Nanobody designs against a bacterial HTH hxlR-type domain protein

The starting design was a nanobody that met its target, an HTH hxlR-type domain-containing protein from bacteria, mainly through CDR2 and CDR3. All structures and outcomes here are computed predictions, untested by experiment.

Target: MPVMNWRSNCPLSCALDVLGDKWSLLIVRDLFIHGSRTYSEFSESPEKISTNILAARLKLLTHLQLIKRVKPDSHRRGNAYELTDSGRALEPLLMAYGKWASRNLNQFNPGMTRL

Starting nanobody, numbered sequentially like the target: QVQLVESGGGLVQAGGSLRLSCAASGFTLSTNNSHWYRQAPGKEREWVAAIYASNGSTHYADSVKGRFTISRDNAKNTVYLQMNSLKPEDTAVYYCNVVRILDHWLADEYWGQGTQVTVSA

Computed backbone of the complex, before any changes:
Amino acid sequence: MPVMNWRSNCPLSCALDVLGDKWSLLIVRDLFIHGSRTYSEFSESPEKISTNILAARLKLLTHLQLIKRVKPDSHRRGNAYELTDSGRALEPLLMAYGKWASRNLNQFNPGMTRL
Amino acid sequence: QVQLVESGGGLVQAGGSLRLSCAASGFTLSTNNSHWYRQAPGKEREWVAAIYASNGSTHYADSVKGRFTISRDNAKNTVYLQMNSLKPEDTAVYYCNVVRILDHWLADEYWGQGTQVTVSA
């Protein structure tokens, strides 16, 4: 069992201990977009997550029951991942991130997707 | 103007069936992800089923697997939820939800008004 090193009992701090890296919410995003992804399919992400980081993030998110492993159909290689109900509950958070970023960061990235 | 209109709800006895429809206007369902959610009285909204644009794959919450089927009719621009073997715990308002994907992002999200499903014992 992975041991979480919780920095405090503040709920925002707890959320950041799990999701405050550059990658975990992008894994969640890709599962929202595609329904399921295999390990190799996650590398198709435009942000180009390294294999070491991806493996560690998938392991943690699985252990915390935000995602789950599922067996692929006979034509897919390797196990796929899907969101659990707990992981799907992250959708409002993702939408708030995108809305805030689109409104407040576009002057620093004029090419950002308009929402 | 984007609009999602659900229909097909009603009162049904346990063991019965209903088919929910969600008709879309103002955009094309075949290029977007479609979902059904439900909310029972006093409970948080829960996800029920999804159909994905990129590959047409369907996914279901464990509580409805084997009983519910999501499908899409692209010619009618409509997504359906076929609900079989209904149980009293399926009683809820059912919501259609469509997510537009742009540049690897959940660019926009649309919700219908909801349709009531009531399953009597």

The binder's Asn33, Tyr52, His59 and Ile101 gathered around the target's Phe32 to Gly35, where a helix ends in a loop. Binder residues 102 to 106, in CDR3, reached the target's Arg29, Pro46, the helix carrying Leu94 and Met95, and the tail around Thr113. Each mutant was made from the current lead, initially this design, and compared with it.

The binder bearing Asn33→Glu in CDR1 was predicted to underperform the current lead by far. Asn33 had hydrogen-bonded to the backbone of the target's Phe32 and Ile33, and the mutant could not be placed reliably. A longer, charged side chain probably fitted poorly against this nonpolar helix end.

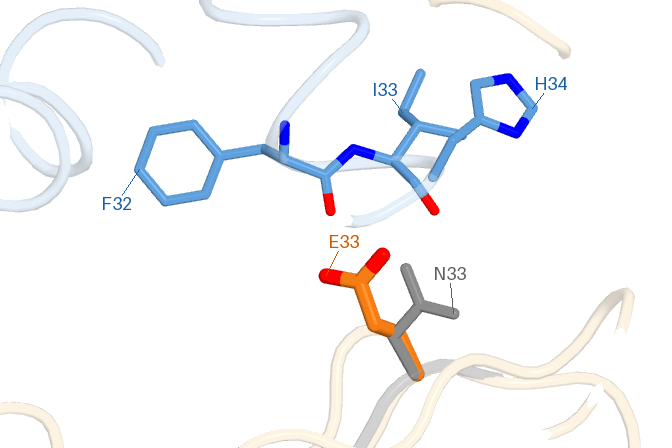
Asn33→Glu overlaid on the earlier pose near the target's Phe32, Ile33 and His34, with the old side chain gray, the new one orange and target residues blue. Throughout, dashed lines are the polar contacts of just the one model drawn; the text follows the consensus of the predictions, so the two can differ.

For the Tyr52→Ser mutant in CDR2, predicted binding deteriorated sharply. The tyrosine had lain against the target's Ile33, His34 and Gly35 and hydrogen-bonded to its Arg88. Serine left the pose uncertain, suggesting that a hydroxyl could not stand in for the ring.

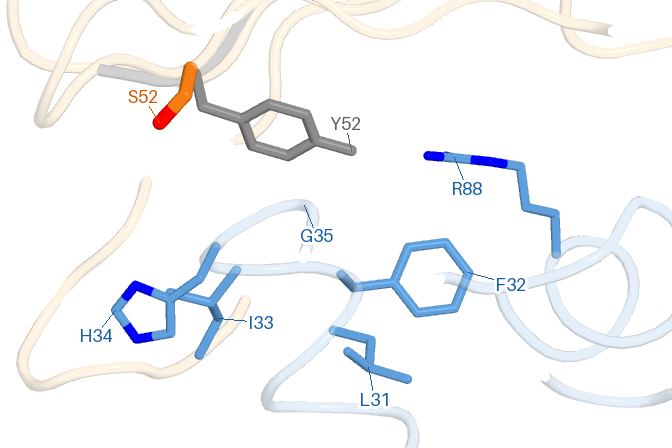
Tyr52→Ser overlaid on the earlier pose, with the target's Leu31 to Gly35 and Arg88.

Modelled binding with Tyr52→Gly and Ser57→Asp together worsened greatly, and no dependable pose emerged. The tyrosine ring was gone, and a charge had appeared where Ser57 only grazed the target's His34. The two effects could not be separated.

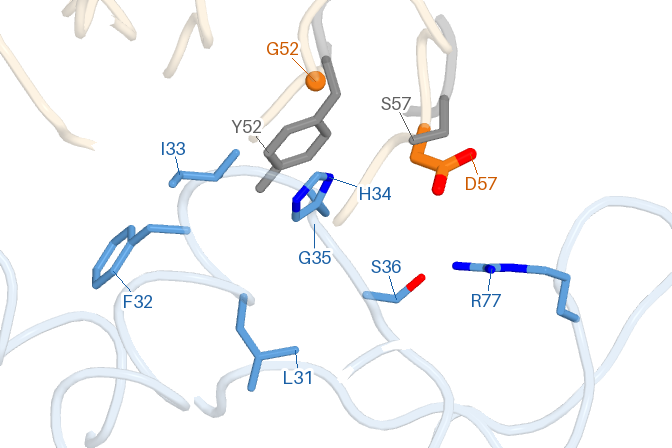
Tyr52→Gly and Ser57→Asp beside the target's Leu31 to Ser36 and Arg77.

In CDR3, Leu106→Lys reduced predicted binding. Leucine had rested on the target's Phe32 and Met95. Lysine kept the Met95 contact and formed a salt bridge with the target's Glu91, but left Phe32. The ion pair apparently did not repay the lost hydrophobic packing.

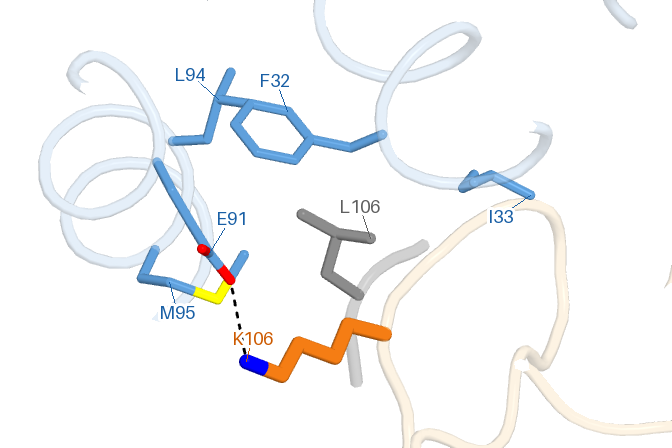
Leu106→Lys with the target's Phe32, Ile33, Glu91, Leu94 and Met95.

The binder bearing Val99→Pro was predicted to underperform the current lead. Valine had only brushed the target's Glu91, and proline made no consistent contact. So small a loss explained little, though proline may have distorted the base of CDR3.

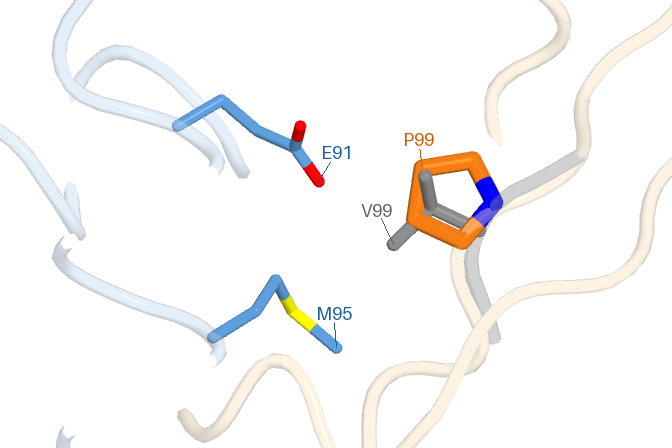
Val99→Pro near the target's Glu91 and Met95.

For the Tyr52→Ala mutant, binding probably deteriorated. Its position on the target was unresolved, and a methyl group presumably covered too little of the target's Ile33 to Gly35.

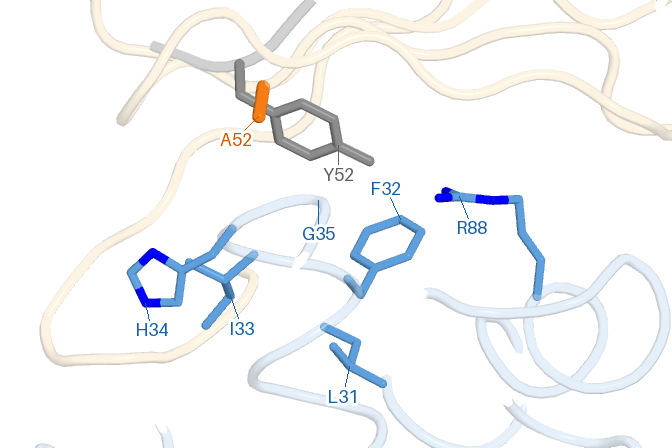
Tyr52→Ala with the target's Leu31 to Gly35 and Arg88.

Predicted binding with Asp103→Gln held about level, and the lead was unchanged. Glutamine packed less against the target's Thr113 but kept the hydrogen bond to it, so the negative charge seemed dispensable.

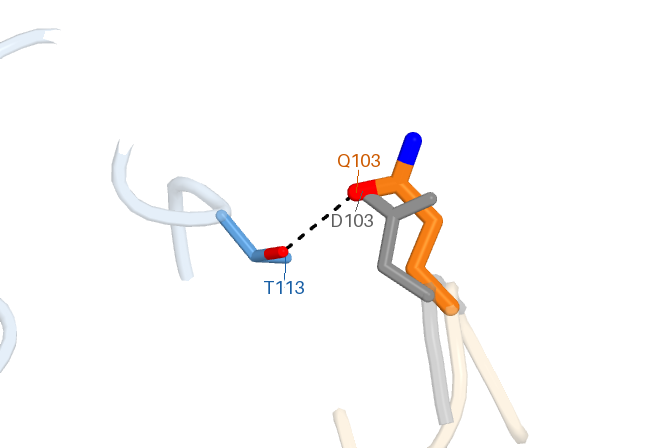
Asp103→Gln beside the target's Thr113.

Together, Asn33→Thr and His104→Tyr boosted predicted binding, and this mutant became the current lead. Threonine gave up the hydrogen bonds to the target's Phe32 and Ile33 and only skimmed them, so those bonds appeared unnecessary. Tyrosine lost histidine's backbone hydrogen bond to the target's Arg29 but packed against Arg29 and Ile33 as well as Pro46. Elsewhere, the binder's Ser54 gained a hydrogen bond to the target's His34, and the binder's Asp62 lost its salt bridge to the target's Lys68. Neither replacement could be credited alone.

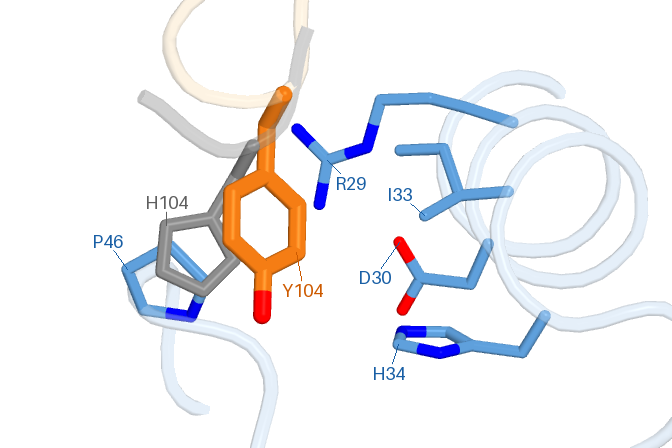
His104→Tyr with the target's Arg29, Asp30, Ile33, His34 and Pro46.

The binder bearing Ala107→Ile was predicted to fall far short of the current lead. Both side chains made only glancing contact, around the target's Met95 and Leu115. However, the binder's Leu102, Trp105 and Glu109 lost packing on the target's Leu115, Lys99 and Met95, respectively, so the added bulk may have shifted CDR3.

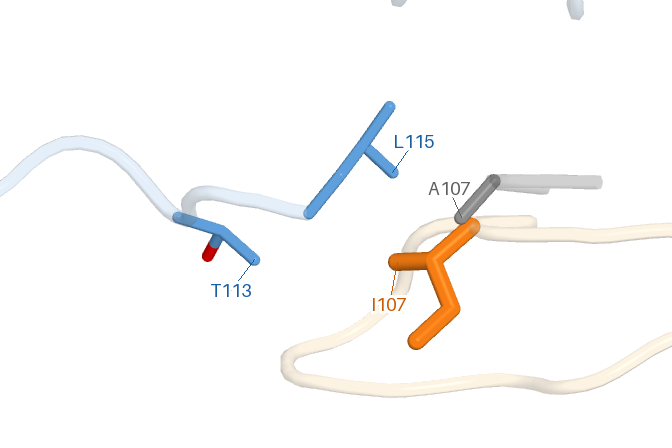
Ala107→Ile near the target's Thr113 and Leu115.

For the His59→Leu mutant in CDR2, binding probably improved, and it took over as the current lead. Leucine still packed against the target's Gly35 and Glu82, but lost histidine's contact with Ser36 and its hydrogen bond to Glu82. The binder's Tyr52 also lost its hydrogen bond to the target's Arg88. These losses did not explain the gain, though a nonpolar side chain may be cheaper to bury here.

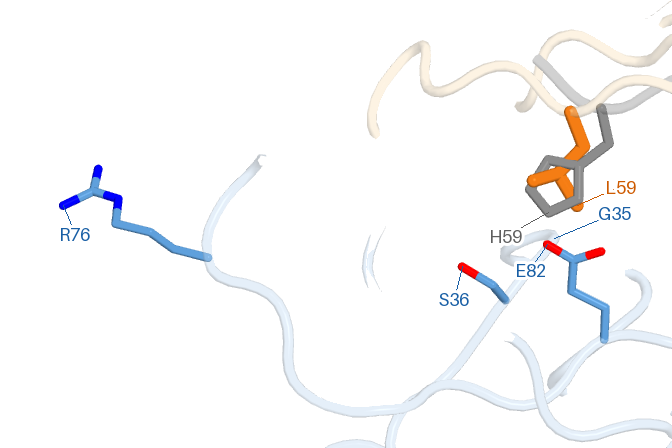
His59→Leu with the target's Gly35, Ser36, Arg76 and Glu82.

Modelled binding with Ile101→Val was about the same, and the lead kept isoleucine. Both side chains rested on the target's Ile33, so the extra carbon seemed to add little.

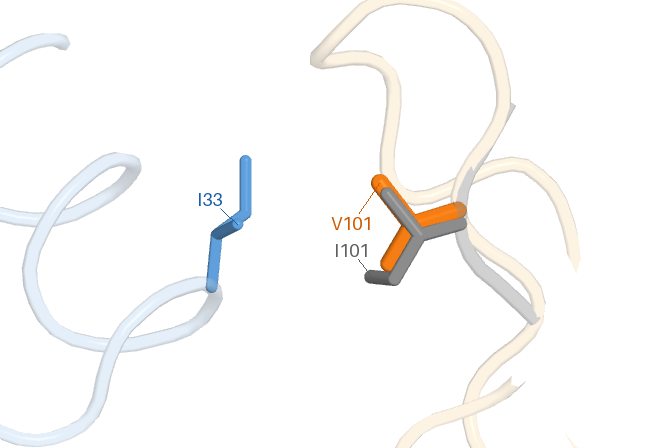
Ile101→Val against the target's Ile33.

In this lead, Tyr52→Ser greatly reduced predicted binding and left no credible pose. Since Tyr52 no longer bonded to the target's Arg88, the result pointed to its packing on the target's Ile33 to Gly35 as the important contribution.

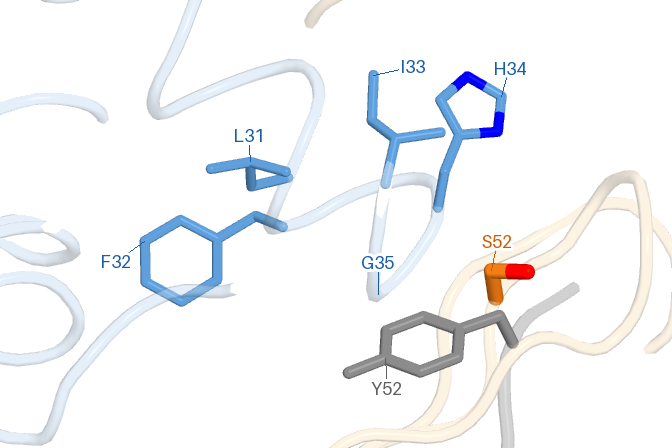
Tyr52→Ser beside the target's Leu31 to Gly35.

The binder bearing Tyr52→Leu was predicted to underperform the current lead by a wide margin, and could not be docked convincingly. Hydrophobic bulk alone apparently could not substitute for a flat ring against the target's loop.

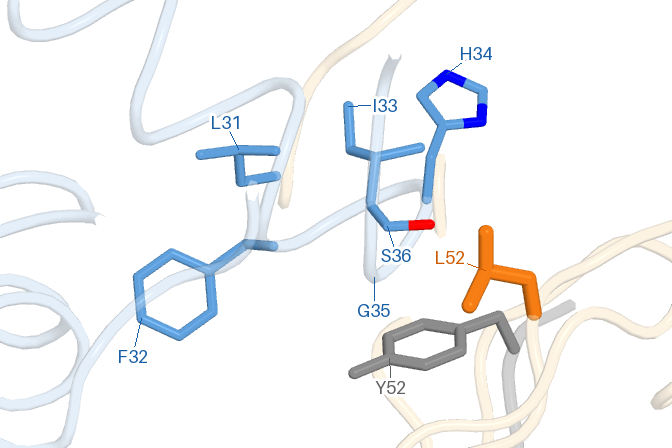
Tyr52→Leu with the target's Leu31 to Ser36.

For the mutant with Tyr104→Val and Ala107→Leu, binding probably deteriorated. Valine kept contact with the target's Arg29 and Pro46 but no longer reached its Ile33. Leucine, like alanine in this lead, lay against the target's Leu115, while the binder's Trp105 lost contact with the target's Lys99. Either the missing ring or the added bulk could have been responsible.

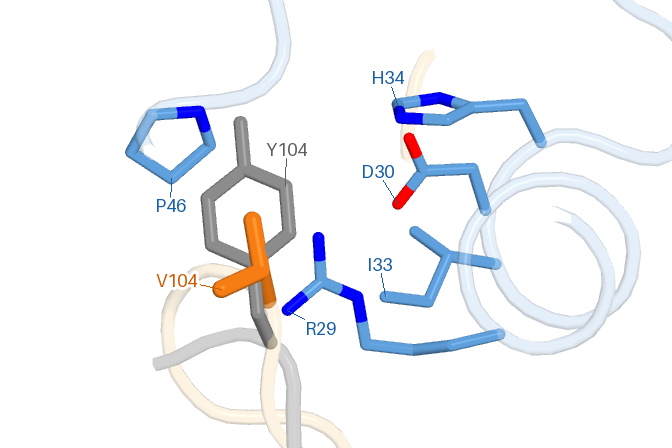
Tyr104→Val with the target's Arg29, Asp30, Ile33, His34 and Pro46.

Predicted binding with Tyr104→His held, and the lead retained tyrosine. Histidine covered the same target residues, Arg29, Ile33 and Pro46, so either ring seemed adequate. This hinted that Thr33 had contributed to the earlier paired gain, although the lead had since acquired Leu59.

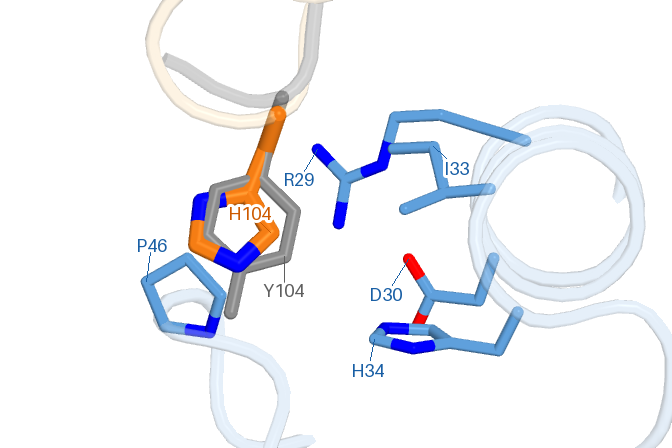
Tyr104→His with the target's Arg29, Asp30, Ile33, His34 and Pro46.

Combined, Tyr52→His and Ile101→Phe reduced predicted binding severely, with no trustworthy pose. Both original residues had touched the target's Ile33. The smaller, more polar ring at 52 was a likely cause, but crowding by phenylalanine could not be excluded.

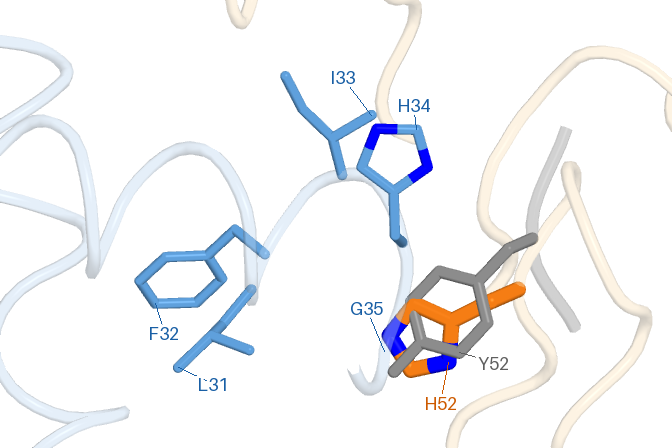
Tyr52→His beside the target's Leu31 to Gly35.

The binder bearing Trp105→Gln was predicted to outperform the current lead, and replaced it. Tryptophan had spread across the target's Gly98, Lys99, Ser102, Arg114 and Leu115. Glutamine kept only Leu115 from that set and added a hydrogen bond to the backbone of the target's Leu94. The binder's Leu102 also shifted from the target's Leu115 to its Thr113. A slimmer side chain with a well-placed amide may have suited the space beside this helix better than a broad ring.

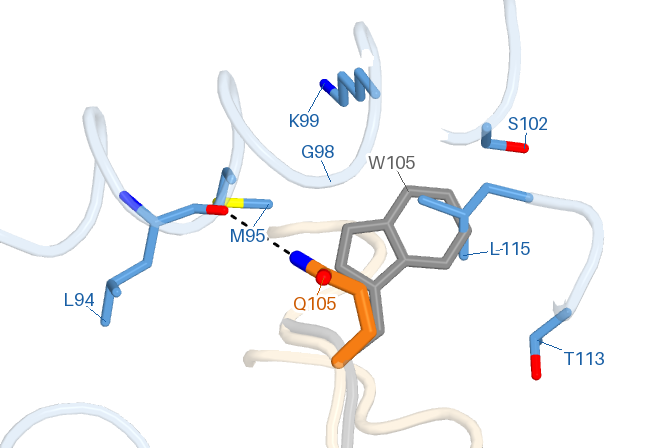
Trp105→Gln with the target's Leu94, Met95, Gly98, Lys99, Ser102, Thr113 and Leu115.

That mutant was the best design overall, carrying Asn33→Thr, His59→Leu, His104→Tyr and Trp105→Gln. Its interface was modelled with confidence, and it was predicted to bind far better than the starting design.

Final nanobody: QVQLVESGGGLVQAGGSLRLSCAASGFTLSTNTSHWYRQAPGKEREWVAAIYASNGSTLYADSVKGRFTISRDNAKNTVYLQMNSLKPEDTAVYYCNVVRILDYQLADEYWGQGTQVTVSA

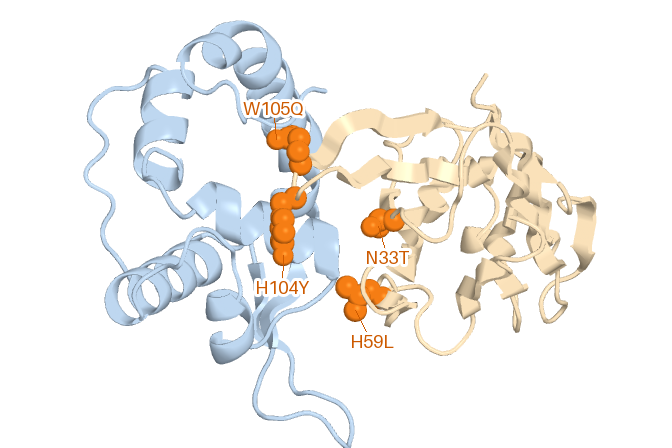
The whole final complex, with the target pale blue, the binder pale orange and the side chains that differ from the start as orange spheres.

Above all, the predictions favored tyrosine at binder position 52, against the target's Phe32 to Gly35, where every substitute fared worse. Around it they favored a small, neutral threonine at 33, leucine at 59 against the target's Gly35 and Glu82, and isoleucine or valine at 101 on the target's Ile33. In CDR3 they favored a hydrogen-bonding side chain at 103 for the target's Thr113, tyrosine or histidine at 104 over its Arg29, Ile33 and Pro46, glutamine at 105 for its Leu94 backbone, and leucine at 106 on its Phe32 and Met95. They disfavored glutamate at binder position 33, proline at 99, lysine at 106 and enlarging Ala107, most clearly to isoleucine.